How does a small protein grip a surface where greasy side chains lie right beside charged ones? Covering the first sheds water favorably, but covering the second is costly unless each charge finds a partner. That is the problem posed by this site on a plasmid stabilization system protein from Nitrososphaerota, and our binder is a nanobody. Every structure and outcome here is a model's prediction, plausible but never checked by experiment.

The target: MDVVGDKRDFNPVYEGLSDGPIKNVVKEIIKALKDDSIVGEHIRRNQIPQYYIQRHNIQILYRVALPQQWRLIYTFHTFNEGEKPKALLLELMNHDKYNKRFGYFKKASS

The starting nanobody: QVQLVESGGGLVQVGGSLRLSCVVSGSTLNAYLMGWYRQAPGKRREMVADITLFGTTDYAGSVKGRFTISRDNAKKTSYLQMNNVKPEDTGVYYCRLAEDPDYWGQGTQVTVSS

In silico complex, binder last:
Amino acid sequence: MDVVGDKRDFNPVYEGLSDGPIKNVVKEIIKALKDDSIVGEHIRRNQIPQYYIQRHNIQILYRVALPQQWRLIYTFHTFNEGEKPKALLLELMNHDKYNKRFGYFKKASS
Amino acid sequence: QVQLVESGGGLVQVGGSLRLSCVVSGSTLNAYLMGWYRQAPGKRREMVADITLFGTTDYAGSVKGRFTISRDNAKKTSYLQMNNVKPEDTGVYYCRLAEDPDYWGQGTQVTVSS
């Protein structure tokens, strides 16, 4: 399937990575998606952060653990009626940003 | 309920070899990323090796060329082949299944002696 990166949360982060294990694994995942292989964990609809629903109007989310506790978030989307769905790479992030996005670590309120 | 069970730890002489195994039970999923971490007394737990579902590996610089990670996806098992061990390799070795939340084994002790 075609693979498209989000211009805000994926493309700049990916292009800003130096050569290394995170970038190599993201390339592997892109190749797998282009070969119609689904990878990673399907996130249950009630566990999808509102950020992605509001920004992308999606109901399906996948998460892939990467080296150094990074995460790739992606979905499938049909841009035009009757076309094959595309993989949309939504966000590439480090461990701290991932925990904040998914709400797994909340600061104690003051 | 996901469980990770490490085996193969023990006493090994400097320059020797040891093979660690980690079996995942209680899950029908193959995690994309599996790994091995270690912790020496008084130190933070550190990454040793990672392996993806498709066999792409990454190693800590201190073990590169000496350790080899592999996985058998049908058995839901990862392996760490430790060769030419050094005293600095002493510690508790944990296997990791990179899910959400991350799953960790209880650890297996590796002690390198001269």

Residues are numbered sequentially along each chain, with no antibody numbering scheme. Each mutant is built from and compared with the best design so far, which we call the reference. Swaps are always in the binder.

Take Tyr32Asn with Thr56Tyr. In CDR1, Tyr32 lies against the target's Val25, Ile29, Val39 and Val64 and hydrogen-bonds to its Glu28, as does Thr56 in CDR2. Is predicted binding stronger or weaker? Much weaker. The model cannot place this mutant reliably. Asparagine is probably too small and polar to cover that hydrophobic patch, though either swap could be responsible.

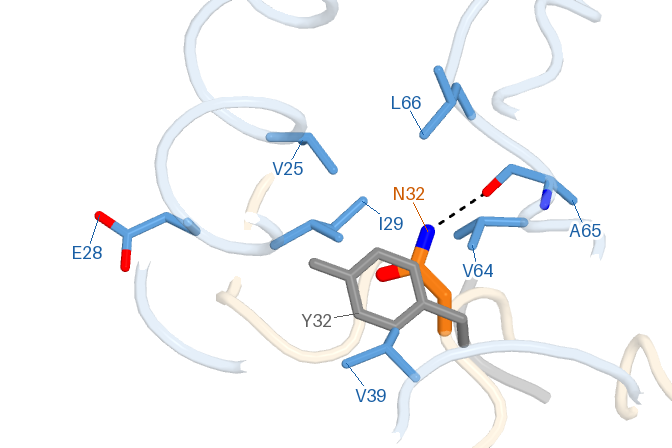
Tyr32Asn near the target's Val25, Glu28, Ile29, Val39 and Val64, with the old side chain gray, the new one orange and target residues blue. The close-ups each come from a single predicted structure, whose polar contacts are dashed; only those that persist from model to model count as bonds in the text.

Asp58, just past Thr56, rests against the target's Pro21. Is there any predicted binding penalty from Asp58Tyr? Yes, there is a penalty, and the binder's position becomes uncertain. A tyrosine ring may need more room than this spot offers.

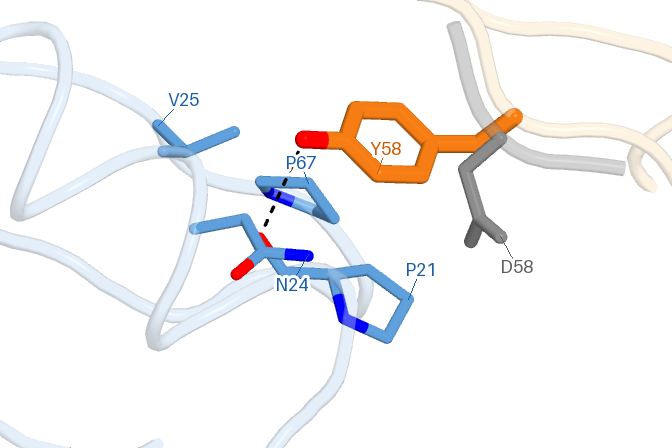
Asp58Tyr beside the target's Pro21, Asn24, Val25 and Pro67.

Now pair Thr56His with Ala98Trp. Thr56 bonds to the target's Glu28, while Ala98 in CDR3 only grazes the target's Ala65. What word describes the predicted effect on binding? Decline, and a steep one. No dependable complex emerges. Both swaps put rings where small side chains sat, so crowding at either place is plausible.

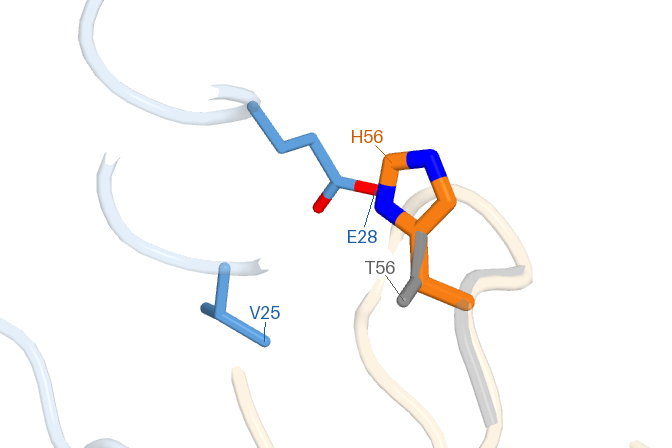
Thr56His near the target's Val25 and Glu28, with the mutant laid onto the reference's pose.

What about Asp58Tyr with Asp100Gly? Asp58 touches the target's Pro21. In CDR3, Asp100 sits among the target's Arg63, Tyr98 and Tyr104, with a salt bridge to the arginine and a hydrogen bond to Tyr98. Is this a predicted gain in binding? No, it is a heavy loss, with no trustworthy pose. The drop exceeds that of Asp58Tyr alone, suggesting that glycine adds harm by removing contacts or loosening the loop.

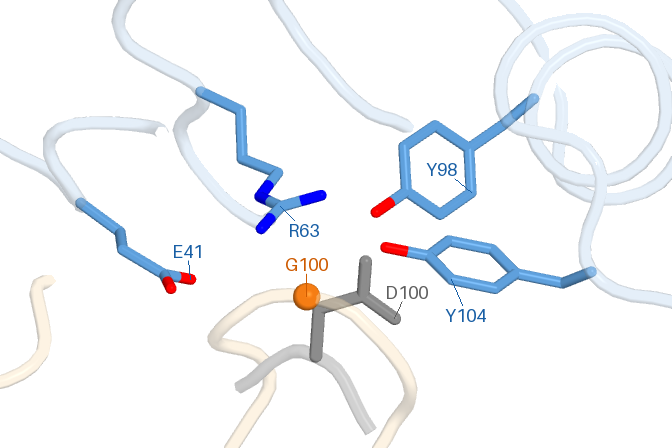
Asp100Gly among the target's Glu41, Arg63, Tyr98 and Tyr104.

Thr56Asn, on its own, changes a side chain that hydrogen-bonds to the target's Glu28. Should we expect stronger binding or weaker? Weaker. The model no longer settles on an arrangement. Asparagine can donate a hydrogen bond too, but its longer reach may not suit the spacing.

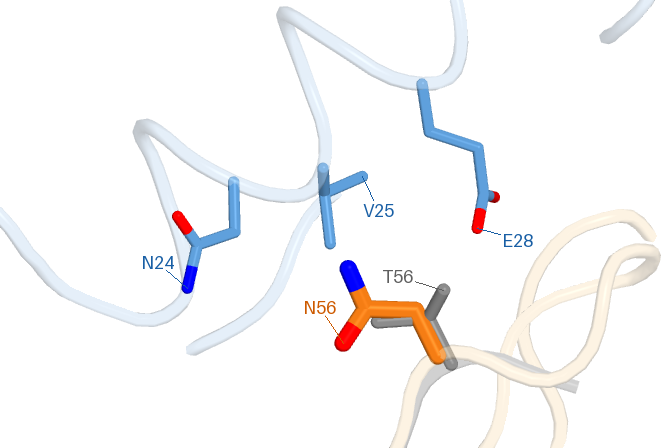
Thr56Asn beside the target's Asn24, Val25 and Glu28.

Consider Leu33Tyr with Asp102Ile. Leu33 in CDR1 nestles against the target's Leu66 and Pro67, and Asp102 in CDR3 just brushes its Gln69 and Arg71. Does the pair carry a predicted binding penalty? Yes, a large one, and the docking is unreliable. Tyrosine may overfill leucine's space, or isoleucine may suit its polar neighbors poorly.

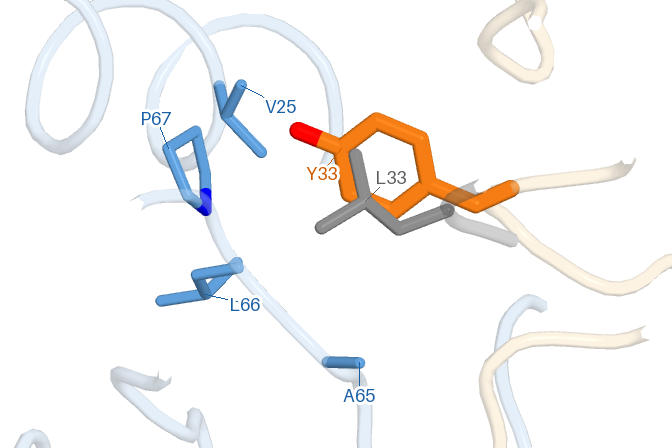
Leu33Tyr near the target's Val25, Ala65, Leu66 and Pro67.

Thr56Ser keeps the hydroxyl that bonds to the target's Glu28 and drops a methyl group. What is the computed consequence for binding? Decline. Again the pose is uncertain. Since neither serine nor asparagine can stand in, threonine's branched shape probably matters, perhaps by aiming the hydroxyl.

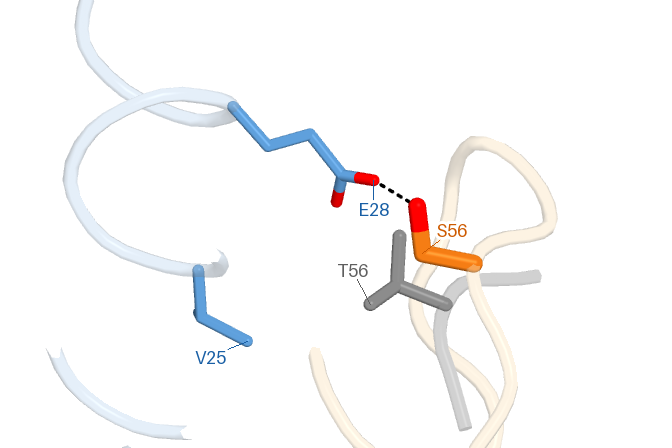
Thr56Ser beside the target's Val25 and Glu28.

Suppose Tyr32Lys joins Ala98Trp. Tyr32 covers the target's hydrophobic patch and bonds to its Glu28, and Ala98 has only slight contact with its Ala65. Does the model predict a gain in binding? No, it predicts a large loss and finds no convincing fit. Lysine could in principle pair with Glu28, but would bring a charge onto greasy surface. The bulky tryptophan is just as much a suspect.

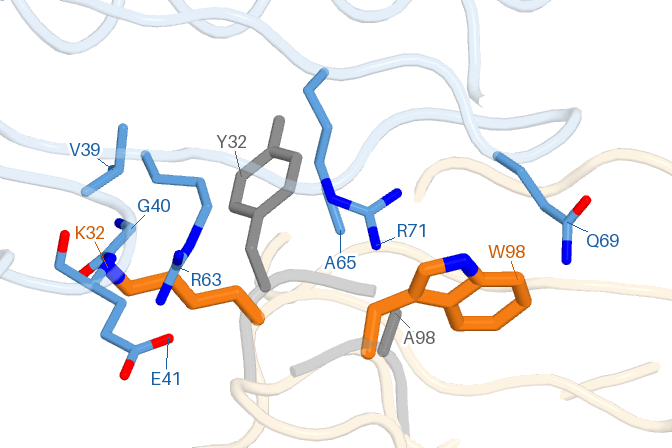
Tyr32Lys and Ala98Trp, laid onto the reference's pose, near the target's Val39, Glu41, Arg63, Ala65 and Arg71.

Asp58Asn removes the charge from the residue touching the target's Pro21. Which is it for predicted binding, stronger or weaker? Neither; the two are about equal, and the reference stays. Asparagine keeps the Pro21 contact, so the negative charge seems dispensable here.

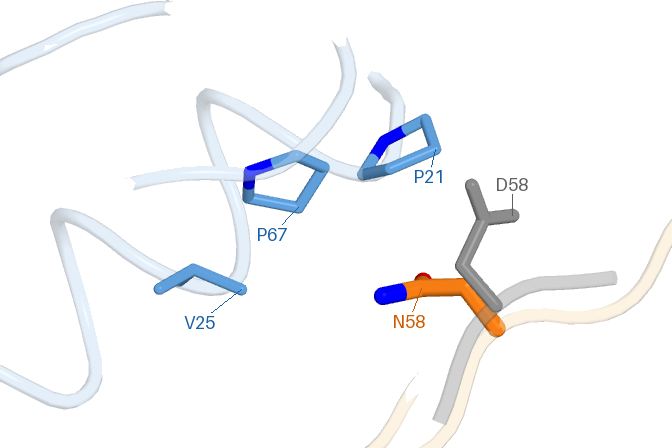
Asp58Asn near the target's Pro21, Val25 and Pro67.

Pro101, in CDR3, has no lasting contact with the target. Does Pro101Gln cost any predicted binding? No, it brings a bonus, and this mutant becomes the reference. Gln101 lies against the target's Tyr104. Next door, the binder's Asp100 gives up its salt bridge to Arg63 and its side-chain bond to Tyr98. Its backbone now bonds to the target's Tyr98 and Glu41, although its charge comes close to that glutamate. Removing proline's ring probably lets the loop settle differently.

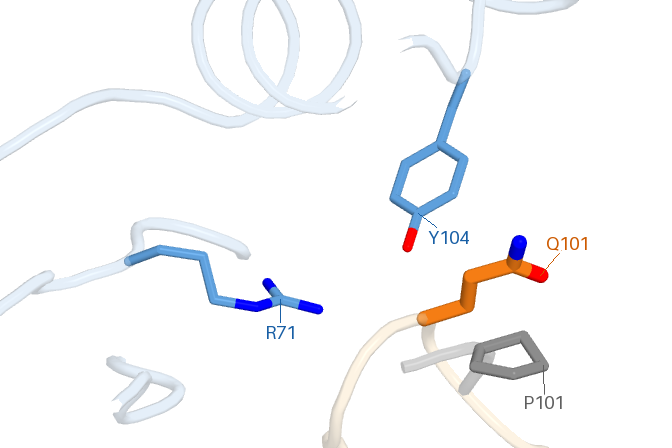
Pro101Gln near the target's Arg71 and Tyr104.

Try Leu33Asn with Thr56Ile. In this reference Leu33 touches the target's Ala65, Leu66 and Pro67, and Thr56 still bonds to its Glu28. What verdict fits the predicted change in binding? Decline, a severe one, with no reliable placement. Each swap plausibly mismatches its surroundings: a polar amide faces nonpolar residues, and a hydrocarbon faces a carboxylate.

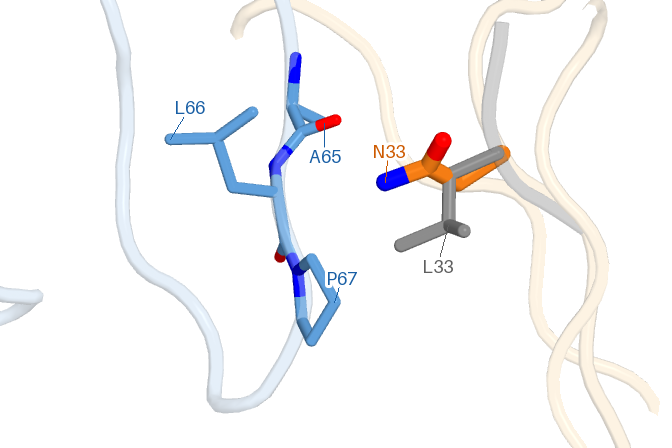
Leu33Asn near the target's Ala65, Leu66 and Pro67, with the mutant laid onto the reference's pose.

Here are Asp58Ile and Glu99Arg together. Asp58 touches the target's Pro21. Glu99 in CDR3 sits near the like-charged Glu41 of the target, and its backbone bonds to the target's Arg71. Should we expect a gain in binding? Yes, and both swaps carry forward. Ile58 keeps the Pro21 contact, while Arg99 keeps the backbone bond and lies along Glu41, forming a salt bridge. Turning repulsion into attraction is an appealing explanation, but isoleucine's share cannot be separated out.

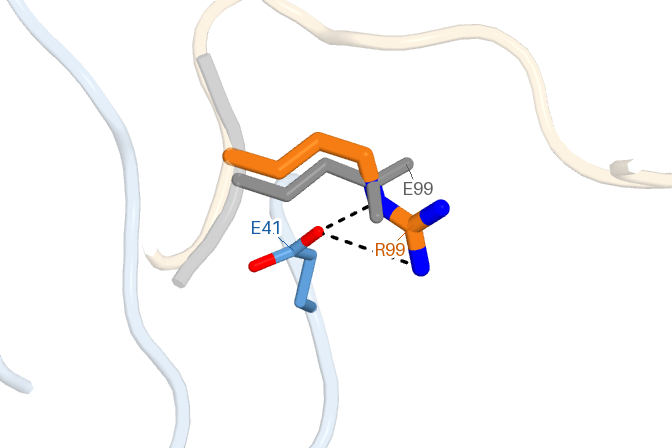
Glu99Arg beside the target's Glu41.

Ala98Pro alters the residue that skims the target's Ala65. Does modelled binding come out stronger or weaker? Stronger, so we have a new reference. Pro98 makes real contact with Ala65. Its compact ring probably fills a small gap, one that tryptophan may have overfilled, and could also steady the loop.

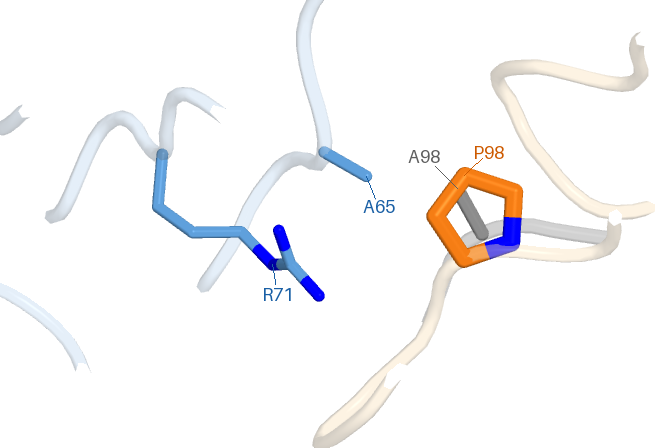
Ala98Pro near the target's Ala65 and Arg71.

Now combine Asp100Ser and Gln101Asp. The backbone of Asp100 bonds to the target's Tyr98, and Gln101 leans on its Tyr104. Is any binding penalty predicted? Yes, there is. Ser100 makes hydrogen bonds to the target's Glu41 and Arg63, but Asp101 finds no stable partner. The binder's Arg99 loses its backbone bond to Arg71, and its Asp102, which by now bonds to Gln69 and forms a salt bridge with Arg71, loses both. The new bonds apparently do not repay the disturbance along the loop.

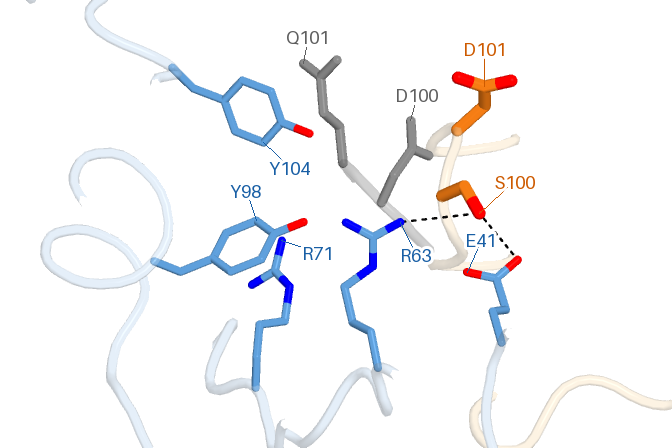
Asp100Ser and Gln101Asp among the target's Glu41, Arg63, Arg71, Tyr98 and Tyr104.

Take Leu33Gly with Thr52Pro. Leu33 meets the target's Leu66 and Pro67, while Thr52 in CDR2 touches its Val25 and Glu28 and hydrogen-bonds to the latter. How would you sum up the predicted effect on binding? Decline, and a sharp one. The model offers no credible pose. Glycine removes a hydrophobic side chain, and proline removes a hydroxyl while constraining the backbone; either might be enough.

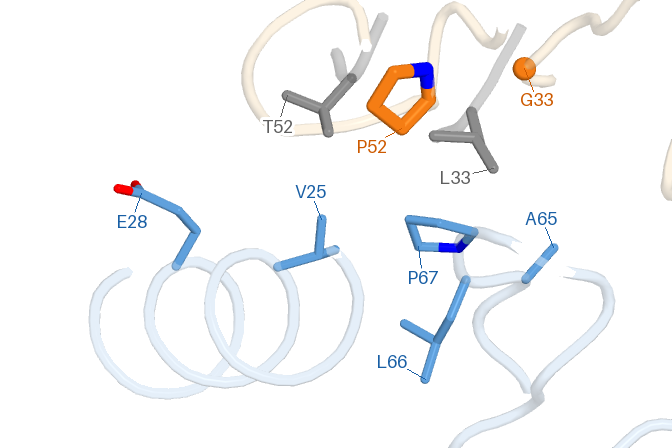
Leu33Gly and Thr52Pro near the target's Val25, Glu28, Ala65, Leu66 and Pro67.

Ile58Val trims one carbon from the side chain against the target's Pro21. Does that count as a predicted gain in binding? No, it is about neutral, and isoleucine stays. Valine still reaches Pro21, and the binder's Leu33 picks up contact with Ala65. Position 58 seems to accept various side chains of modest size.

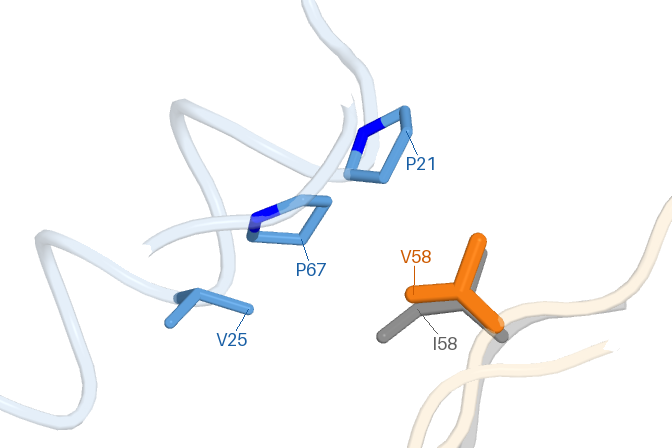
Ile58Val near the target's Pro21, Val25 and Pro67.

What of Phe54Tyr with Arg96Ser? Phe54 in CDR2 lies across the target's Glu28, Ala32 and Val39, and Arg96, at the base of CDR3, is close to the target's equally positive Arg71. Is binding expected to be stronger or weaker? Stronger, and both swaps enter the reference. Tyr54 keeps Glu28 and Ala32 but leaves Val39, Ser96 has no persistent target contact, and Leu33 gains contact with Ala65. Relief of charge repulsion is a reasonable guess, though neither swap is tested alone.

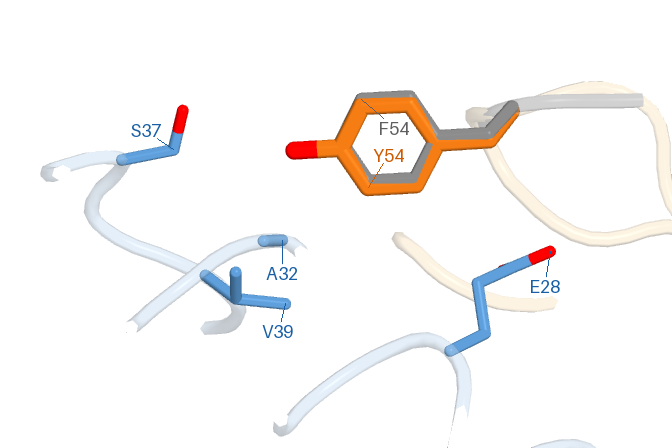
Phe54Tyr near the target's Glu28, Ala32, Ser37 and Val39.

Consider Arg99Met with Asp100Thr. Arg99 forms a salt bridge with the target's Glu41 and a backbone bond to its Arg71, and the backbone of Asp100 bonds to its Tyr98. Does the model predict a binding penalty? Yes, a large one. Met99 keeps the backbone bond and still touches Glu41, but cannot pair with its charge. Thr100 retains the Tyr98 bond and adds bonds to Glu41 and Arg63. Elsewhere, Leu33 slips off the target's Pro67, Thr52 loses its snug fit against Glu28, and Asp102 loses its own against Gln69. The missing salt bridge and looser fit probably outweigh the added bonds.

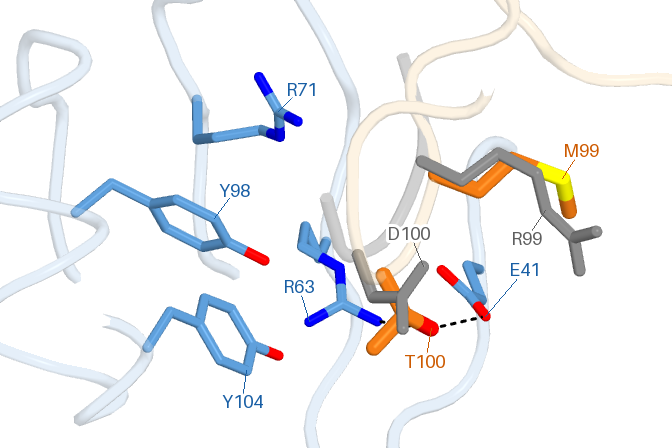
Arg99Met and Asp100Thr among the target's Glu41, Arg63, Arg71, Tyr98 and Tyr104.

The best design overall therefore carries Phe54Tyr, Asp58Ile, Arg96Ser, Ala98Pro, Glu99Arg and Pro101Gln. It is predicted to bind far better than the start, and the model is confident of its interface.

Its sequence: QVQLVESGGGLVQVGGSLRLSCVVSGSTLNAYLMGWYRQAPGKRREMVADITLYGTTIYAGSVKGRFTISRDNAKKTSYLQMNNVKPEDTGVYYCSLPRDQDYWGQGTQVTVSS

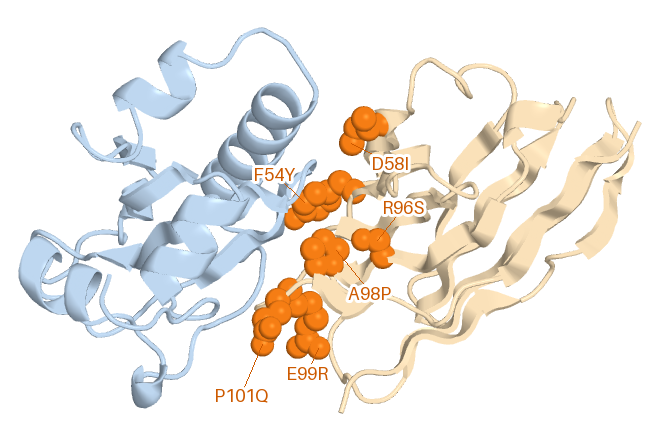
The whole final complex, with the target pale blue, the binder pale orange and side chains that differ from the start as orange spheres.

So what does this target want from a binder? The predictions favor keeping Tyr32 over the target's Val25, Ile29, Val39 and Val64, and Leu33 against its Ala65, Leu66 and Pro67, although both were only ever changed alongside other swaps. The target's Glu28 takes hydrogen bonds from Tyr32, Thr52 and Thr56, and at position 56 even serine falls short. An aromatic ring at binder position 54 covers the target's Ala32, and a modest side chain at 58 suffices for its Pro21.

In CDR3, the predictions favor compact Pro98 against the target's Ala65, positive Arg99 facing its Glu41, and Gln101 against its Tyr104. They also favor keeping Asp100, whose backbone bonds to the target's Tyr98, and Asp102, which meets its Gln69 and Arg71, with a neutral residue at binder position 96. They argue against bulky rings at 56, 58 and 98, polar replacements on the hydrophobic patches, like charges near the target's Glu41 or Arg71 at positions 99 and 96, and extra hydrogen bonds bought by disturbing the rest of the interface.